# Reshaping an antibody interface against a divalent cation tolerance protein

The starting design was an antibody Fv set against a largely acidic surface of a divalent cation tolerance protein from Micrococcales. All structures and binding effects described here were computed, not measured.

Target: MSAPVPGHDLLEVRISAPAEHAQRLARLLVEERLAACAQVLPNMTSTFRWDGQVATELEQLILAKTHRSRFAAILERVGAEHPYDVPEILAVPIVDVSESYAAWLATEVGAATDPTDPTDTRDTTGRGDT

Starting design: VH: QVQLQESGPGLVKPSETLSLTCTVSGFSAKNRFVHWVRQAPGKGLEWLGVIKSGGRTKYNTPFTSRLTISVDTSKNQFSLKLSSVTAADTAVYYCARFYRAHIDHWGQGTLVTVSS VL: EIVLTQSPDFQSVTPKEKVTITCRASQSVDSSVHWYQQKPDQSPKLLIKHTSQLLSGIPSRFSGSGSGTDFTLTINSLEAEDAATYYCQQSYSTLITFGQGTKLEIK

Numbering runs sequentially along each chain. In the heavy chain, Y99 and R100 lay against the target's F48 and E57, while F33, H35 and K52 gathered around target D85. Light-chain D30 and S32 met target E20. Each step was compared with the incumbent, the best design up to that point.

## 1. Heavy-chain F98→D and light-chain I96→L

As a result of heavy-chain F98→D and light-chain I96→L, predicted affinity was lost. F98 had grazed target W50 and D85, and I96 had no stable contact. The variant could not be placed reliably, so repulsion between the new aspartate and target D85 remained only a possibility. Neither replacement was kept.

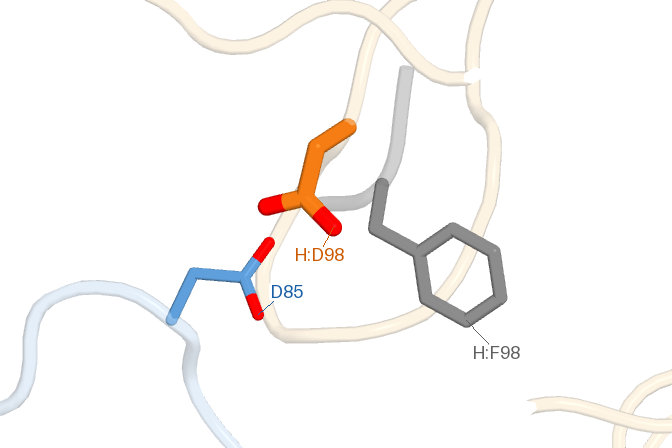
Heavy-chain F98→D near target D85, with the old side chain gray, the new one orange and the target blue. Only one of the repeated predictions is pictured each time, with dashes for its possible hydrogen bonds; the description keeps to bonds found in a majority of the models.

## 2. Light-chain S31→T

Once light-chain S31→T was in the sequence, computed affinity was about the same. Neither residue engaged the target steadily, so the extra methyl group presumably had little to act on. The incumbent stayed.

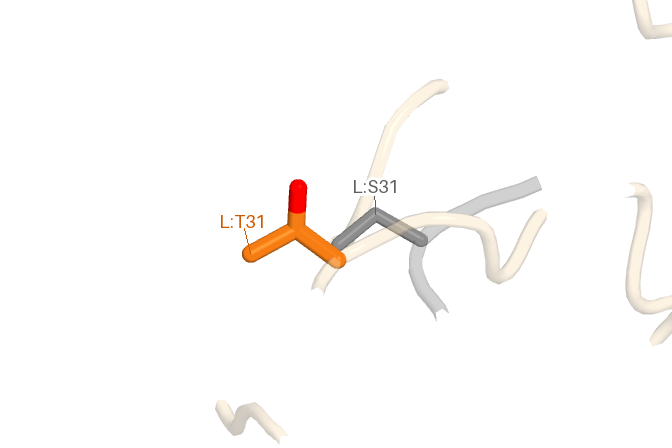
Light-chain S31→T, with no target residue near enough to draw.

## 3. Light-chain S32→A

Judged against the incumbent, light-chain S32→A conferred essentially no change in predicted binding. Serine's hydrogen bond to target E20 gave way to packing on the same residue, suggesting that the hydroxyl was dispensable. The variant was set aside.

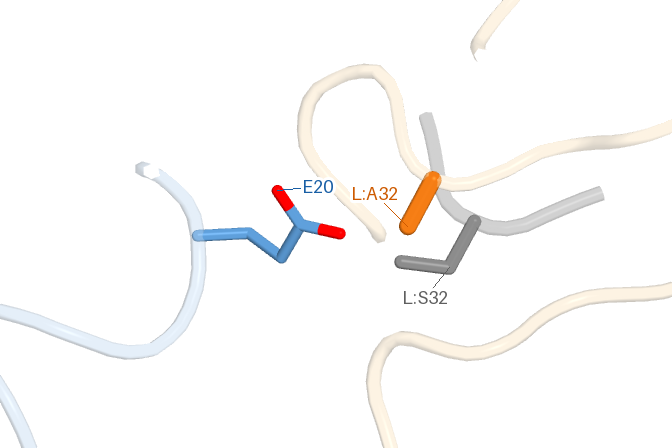
Light-chain S32→A beside target E20.

## 4. Heavy-chain F33→W, F98→Y, Y99→D and light-chain S32→Y

With heavy-chain F33→W, F98→Y and Y99→D plus light-chain S32→Y, much predicted affinity was lost. F33 had rested on target D85 and V86, and Y99 on target F48, W50 and E57. No dependable pose emerged. Trading an aromatic ring for a carboxylate beside target E57 may have hurt, but no single cause was isolated. All were discarded.

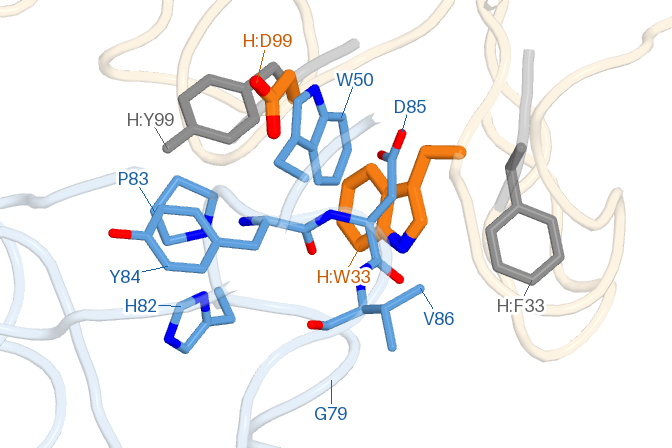
Heavy-chain F33→W and Y99→D, laid onto the earlier pose, near target W50, P83, Y84, D85 and V86.

## 5. Light-chain S32→H

Once light-chain S32→H was introduced, expected affinity was roughly unchanged. Histidine gave up the hydrogen bond to target E20 and leaned on target P18. Elsewhere, heavy-chain K52 bonded to the backbone of target G79, while light-chain D30 neared the like charge of E20. These changes may have cancelled, and the incumbent remained.

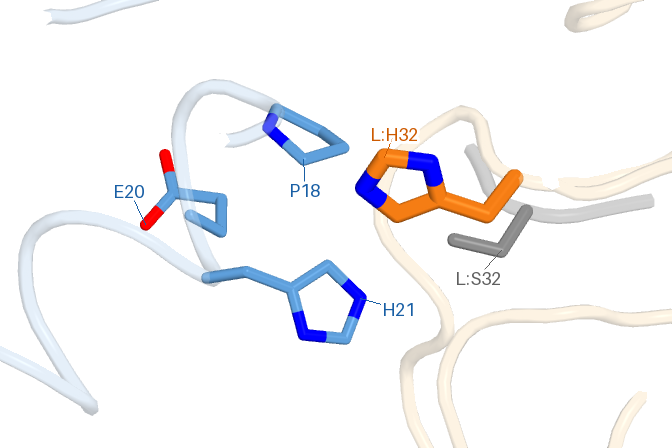
Light-chain S32→H with target P18, E20 and H21.

## 6. Heavy-chain F33→N and F98→N

Compared with the incumbent, heavy-chain F33→N and F98→N conferred improved predicted binding. Like its predecessor, N33 packed against target D85, but it also hydrogen-bonded to it through its own backbone. Where F98 had only brushed the surface, N98 bonded to target D85 and the backbone of target P83. Heavy-chain R32 gained a salt bridge to D85, although heavy-chain H35 lost its hydrogen bond there.

Small amides probably suited this patch of carboxylate and carbonyl oxygens better than phenyl rings did. The pair was carried forward.

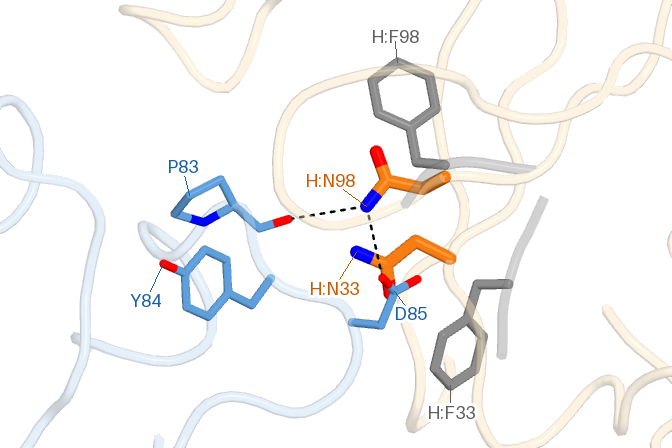
Heavy-chain F33→N and F98→N near target P83, Y84 and D85, with the old binder laid onto the new pose.

## 7. Heavy-chain K58→F and light-chain S32→A

As a result of heavy-chain K58→F and light-chain S32→A, modelled affinity was gained. Position 58 exchanged a salt bridge with target E81 for a glancing touch on target A80, and A32 kept only the packing against target E20.

Those local changes did not explain the gain. Adjustments elsewhere may have mattered: heavy-chain A101 met target P83, and light-chain H50 and Y92 hydrogen-bonded to target E20 and R24, respectively. Both replacements were kept.

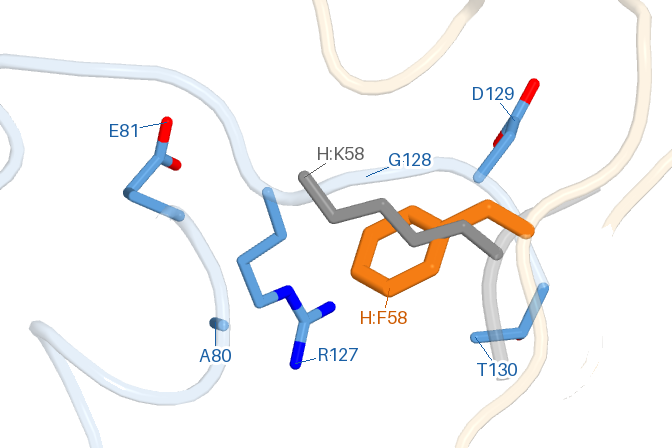
Heavy-chain K58→F with target A80, E81 and R127 through T130.

## 8. Heavy-chain R32→N, R97→G, Y99→F and light-chain Y92→V

Once heavy-chain R32→N, R97→G and Y99→F and light-chain Y92→V were in place, predicted affinity was far lower. Both arginines had formed salt bridges with target D51, Y99 had hydrogen-bonded to target E57, and Y92 had lain against target R24. The new pose was uncertain, though removing positive charge from an acidic site was a plausible cost. The incumbent stood.

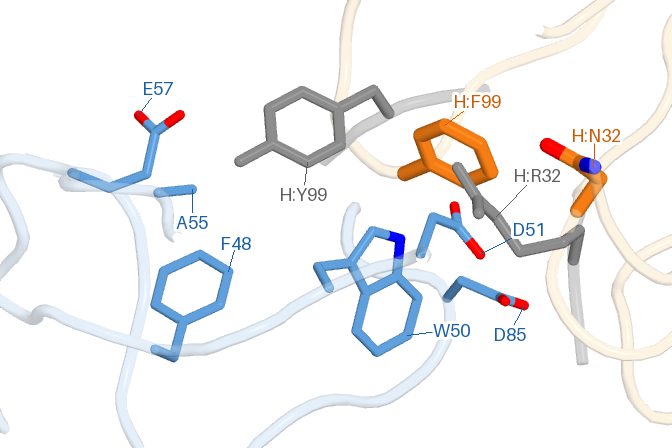
Heavy-chain Y99→F and R32→N near target F48, W50, D51, E57 and D85.

## 9. Heavy-chain A101→G and light-chain D30→N, S31→T, S91→D

Against the incumbent, heavy-chain A101→G with light-chain D30→N, S31→T and S91→D conferred better computed binding. Alanine's packing on target P83 became a hydrogen bond between backbones, perhaps allowed by glycine's flexibility. D91 retained serine's backbone bond to target H21 and added one from its side chain, despite sitting near negative target E20.

N30 still packed against E20, now without a like charge, and T31 preserved the hydrogen bond that S31 had by then made to it. The replacements were adopted together, their separate contributions unknown.

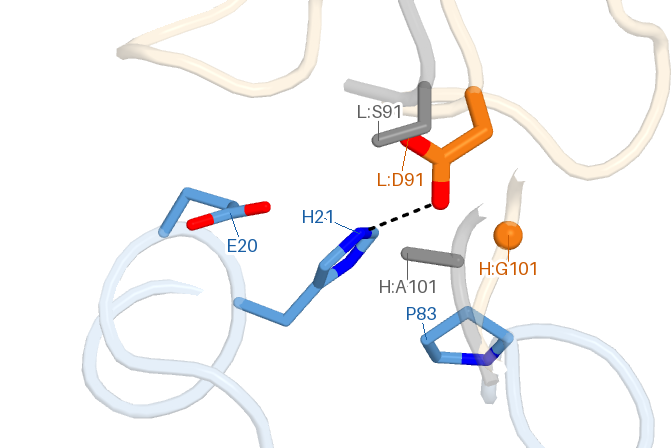
Light-chain S91→D and heavy-chain A101→G with target E20, H21 and P83.

## 10. Heavy-chain R56→L

Through heavy-chain R56→L, predicted affinity was neither clearly gained nor lost. A hydrogen bond to the backbone of target E76 was exchanged for packing against target A80, apparently an even trade. Arginine stayed.

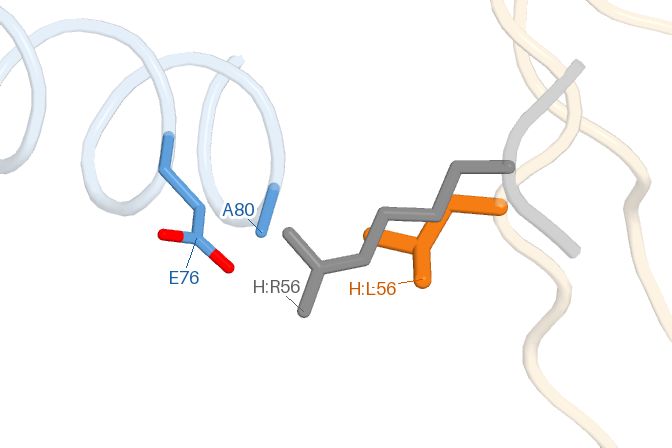
Heavy-chain R56→L near target E76 and A80.

## 11. Heavy-chain R32→Y and light-chain T94→M

Once heavy-chain R32→Y and light-chain T94→M were in the sequence, expected affinity was lower. Tyrosine packed against and hydrogen-bonded to target W50 and D51, but could not reproduce arginine's salt bridges to target D51 and D85. Methionine lost threonine's bond to the backbone of target A80 and merely skimmed the surface. Either loss could have mattered, and neither replacement was retained.

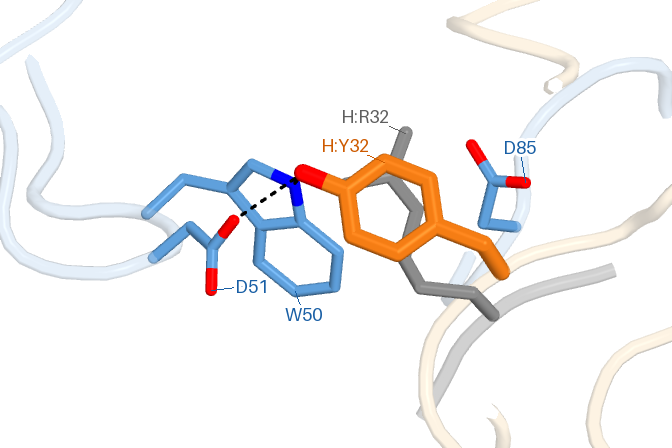
Heavy-chain R32→Y with target W50, D51 and D85.

## 12. Light-chain I96→W

Judged against the incumbent, light-chain I96→W conferred improved predicted binding. Neither side chain held a lasting contact with the target, so the contacts offered no explanation. The larger ring might have supported neighbouring binder loops. W96 joined the incumbent.

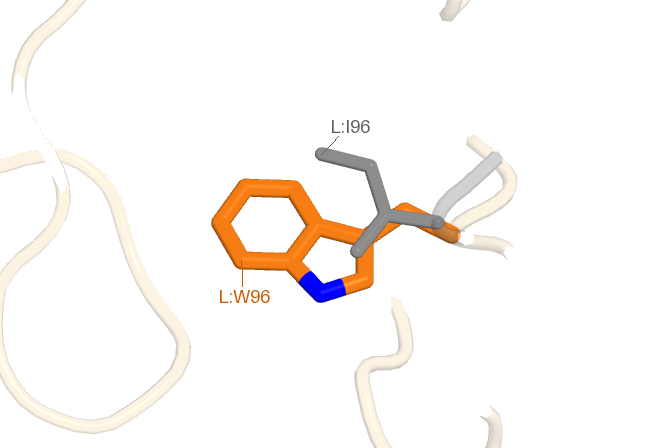
Light-chain I96→W, with no target residue within drawing range.

## 13. Heavy-chain N33→Y and N98→S

As a result of heavy-chain N33→Y and N98→S, a great deal of computed affinity was lost. Y33 kept the contacts with target D85 and added others with target Y84, but the shorter S98 no longer bonded to target P83. Heavy-chain K52 also lost its bonds to the backbone of target G79 and H82, and heavy-chain F58 left target A80. The bulky tyrosine may have displaced these neighbours. Both asparagines stayed.

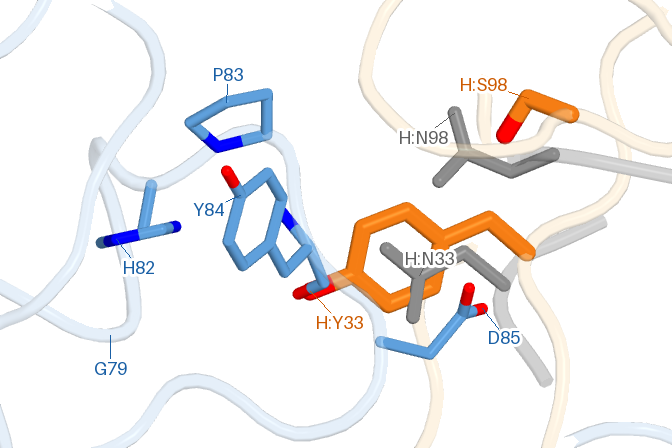
Heavy-chain N33→Y and N98→S with target G79 and H82 through D85.

## 14. Heavy-chain R100→I

With heavy-chain R100→I in place, predicted affinity was far lower. Arginine had packed against target F48, E57 and Y84, hydrogen-bonded to Y84 and formed a salt bridge with target E59. Isoleucine kept only the packing on Y84, and heavy-chain G101 lost its backbone bond to target P83. The site appeared to need reach and charge that a short, branched hydrocarbon lacked. R100 was retained.

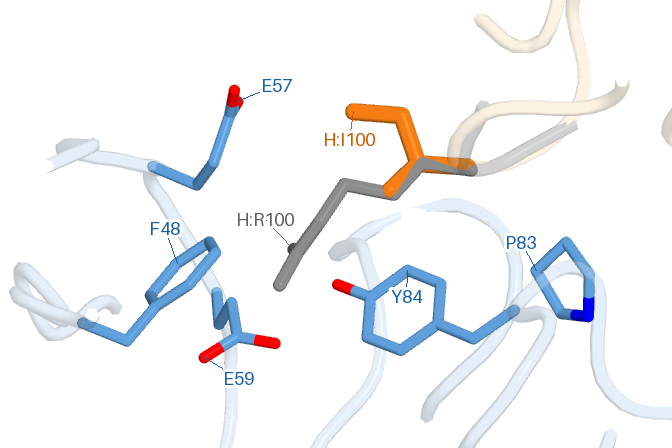
Heavy-chain R100→I among target F48, E57, E59, P83 and Y84.

## 15. Light-chain N30→H

Relative to the incumbent, light-chain N30→H conferred no appreciable change in modelled binding. Both residues rested against target E20, suggesting that either polar side chain served. The incumbent kept asparagine.

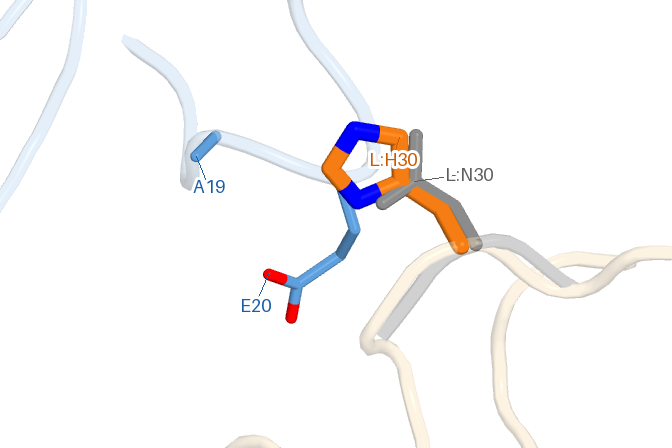
Light-chain N30→H beside target A19 and E20.

## 16. Heavy-chain N31→F, R97→K, N98→V and Y99→F

Following heavy-chain N31→F, R97→K, N98→V and Y99→F, predicted affinity was lost. Position 31 remained peripheral, and K97 preserved the salt bridge to target D51. However, V98 lost the hydrogen bond to target P83, and F99 the one to target E57. Heavy-chain R32 also let go of target D85, and heavy-chain G101 lost its bond to P83. The thinner polar network was a likely cause, and the set was dropped.

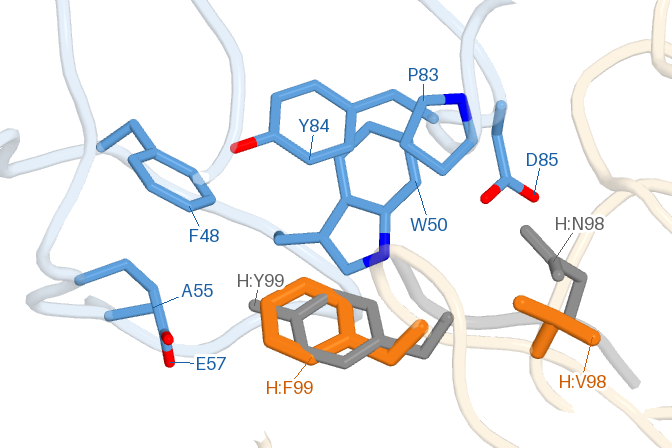
Heavy-chain Y99→F and N98→V near target F48, W50, E57, P83 and D85.

## 17. Heavy-chain F58→Y and light-chain D91→I

Once heavy-chain F58→Y and light-chain D91→I were introduced, computed affinity was about unchanged. Either ring lay against target A80. I91 kept the backbone bond to target H21, and losing the side-chain bond may have been offset by removing negative charge near target E20. The incumbent remained.

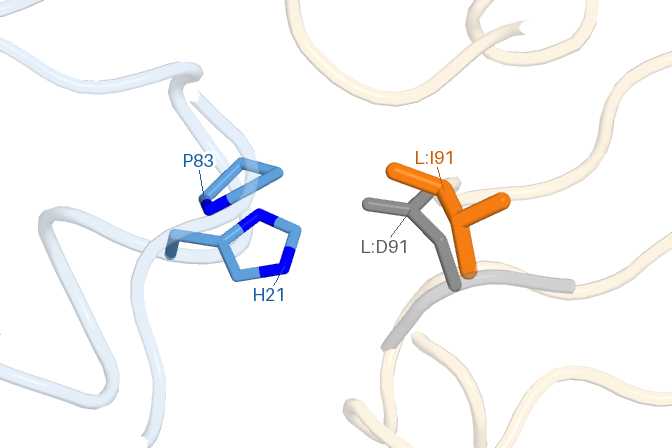
Light-chain D91→I with target H21 and P83.

## What this target wanted from a binder

The best design, reached in step 12, carried heavy-chain F33→N, K58→F, F98→N and A101→G, with light-chain D30→N, S31→T, S32→A, S91→D and I96→W. Its interface was modelled with confidence, and its predicted binding was far better than the starting design's.

Final design: VH: QVQLQESGPGLVKPSETLSLTCTVSGFSAKNRNVHWVRQAPGKGLEWLGVIKSGGRTFYNTPFTSRLTISVDTSKNQFSLKLSSVTAADTAVYYCARNYRGHIDHWGQGTLVTVSS VL: EIVLTQSPDFQSVTPKEKVTITCRASQSVNTAVHWYQQKPDQSPKLLIKHTSQLLSGIPSRFSGSGSGTDFTLTINSLEAEDAATYYCQQDYSTLWTFGQGTKLEIK

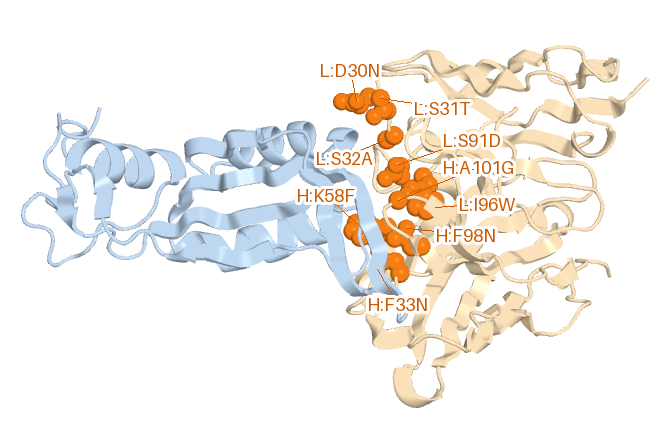
The final complex, with the target pale blue, the binder pale orange and side chains differing from the start as orange spheres.

The predictions favored long, positive heavy-chain side chains facing the target's acids. The clearest case was R100 at target E59. Combined replacements also pointed to R32 at target D51 and D85, a basic residue at 97, and Y99 at target W50 and E57. Along target P83 to D85, they favored small heavy-chain residues able to hydrogen-bond: N33, N98 and G101.

In the light chain, the predictions favored tryptophan at 96 and tolerated alternatives at 30, 31, 32 and 91, around target E20 and H21. They disfavored variants that removed the positive charge at heavy-chain 32 or 100, put bulky rings at heavy-chain 33, or gave up the hydrogen bonds of heavy-chain 98 and 99.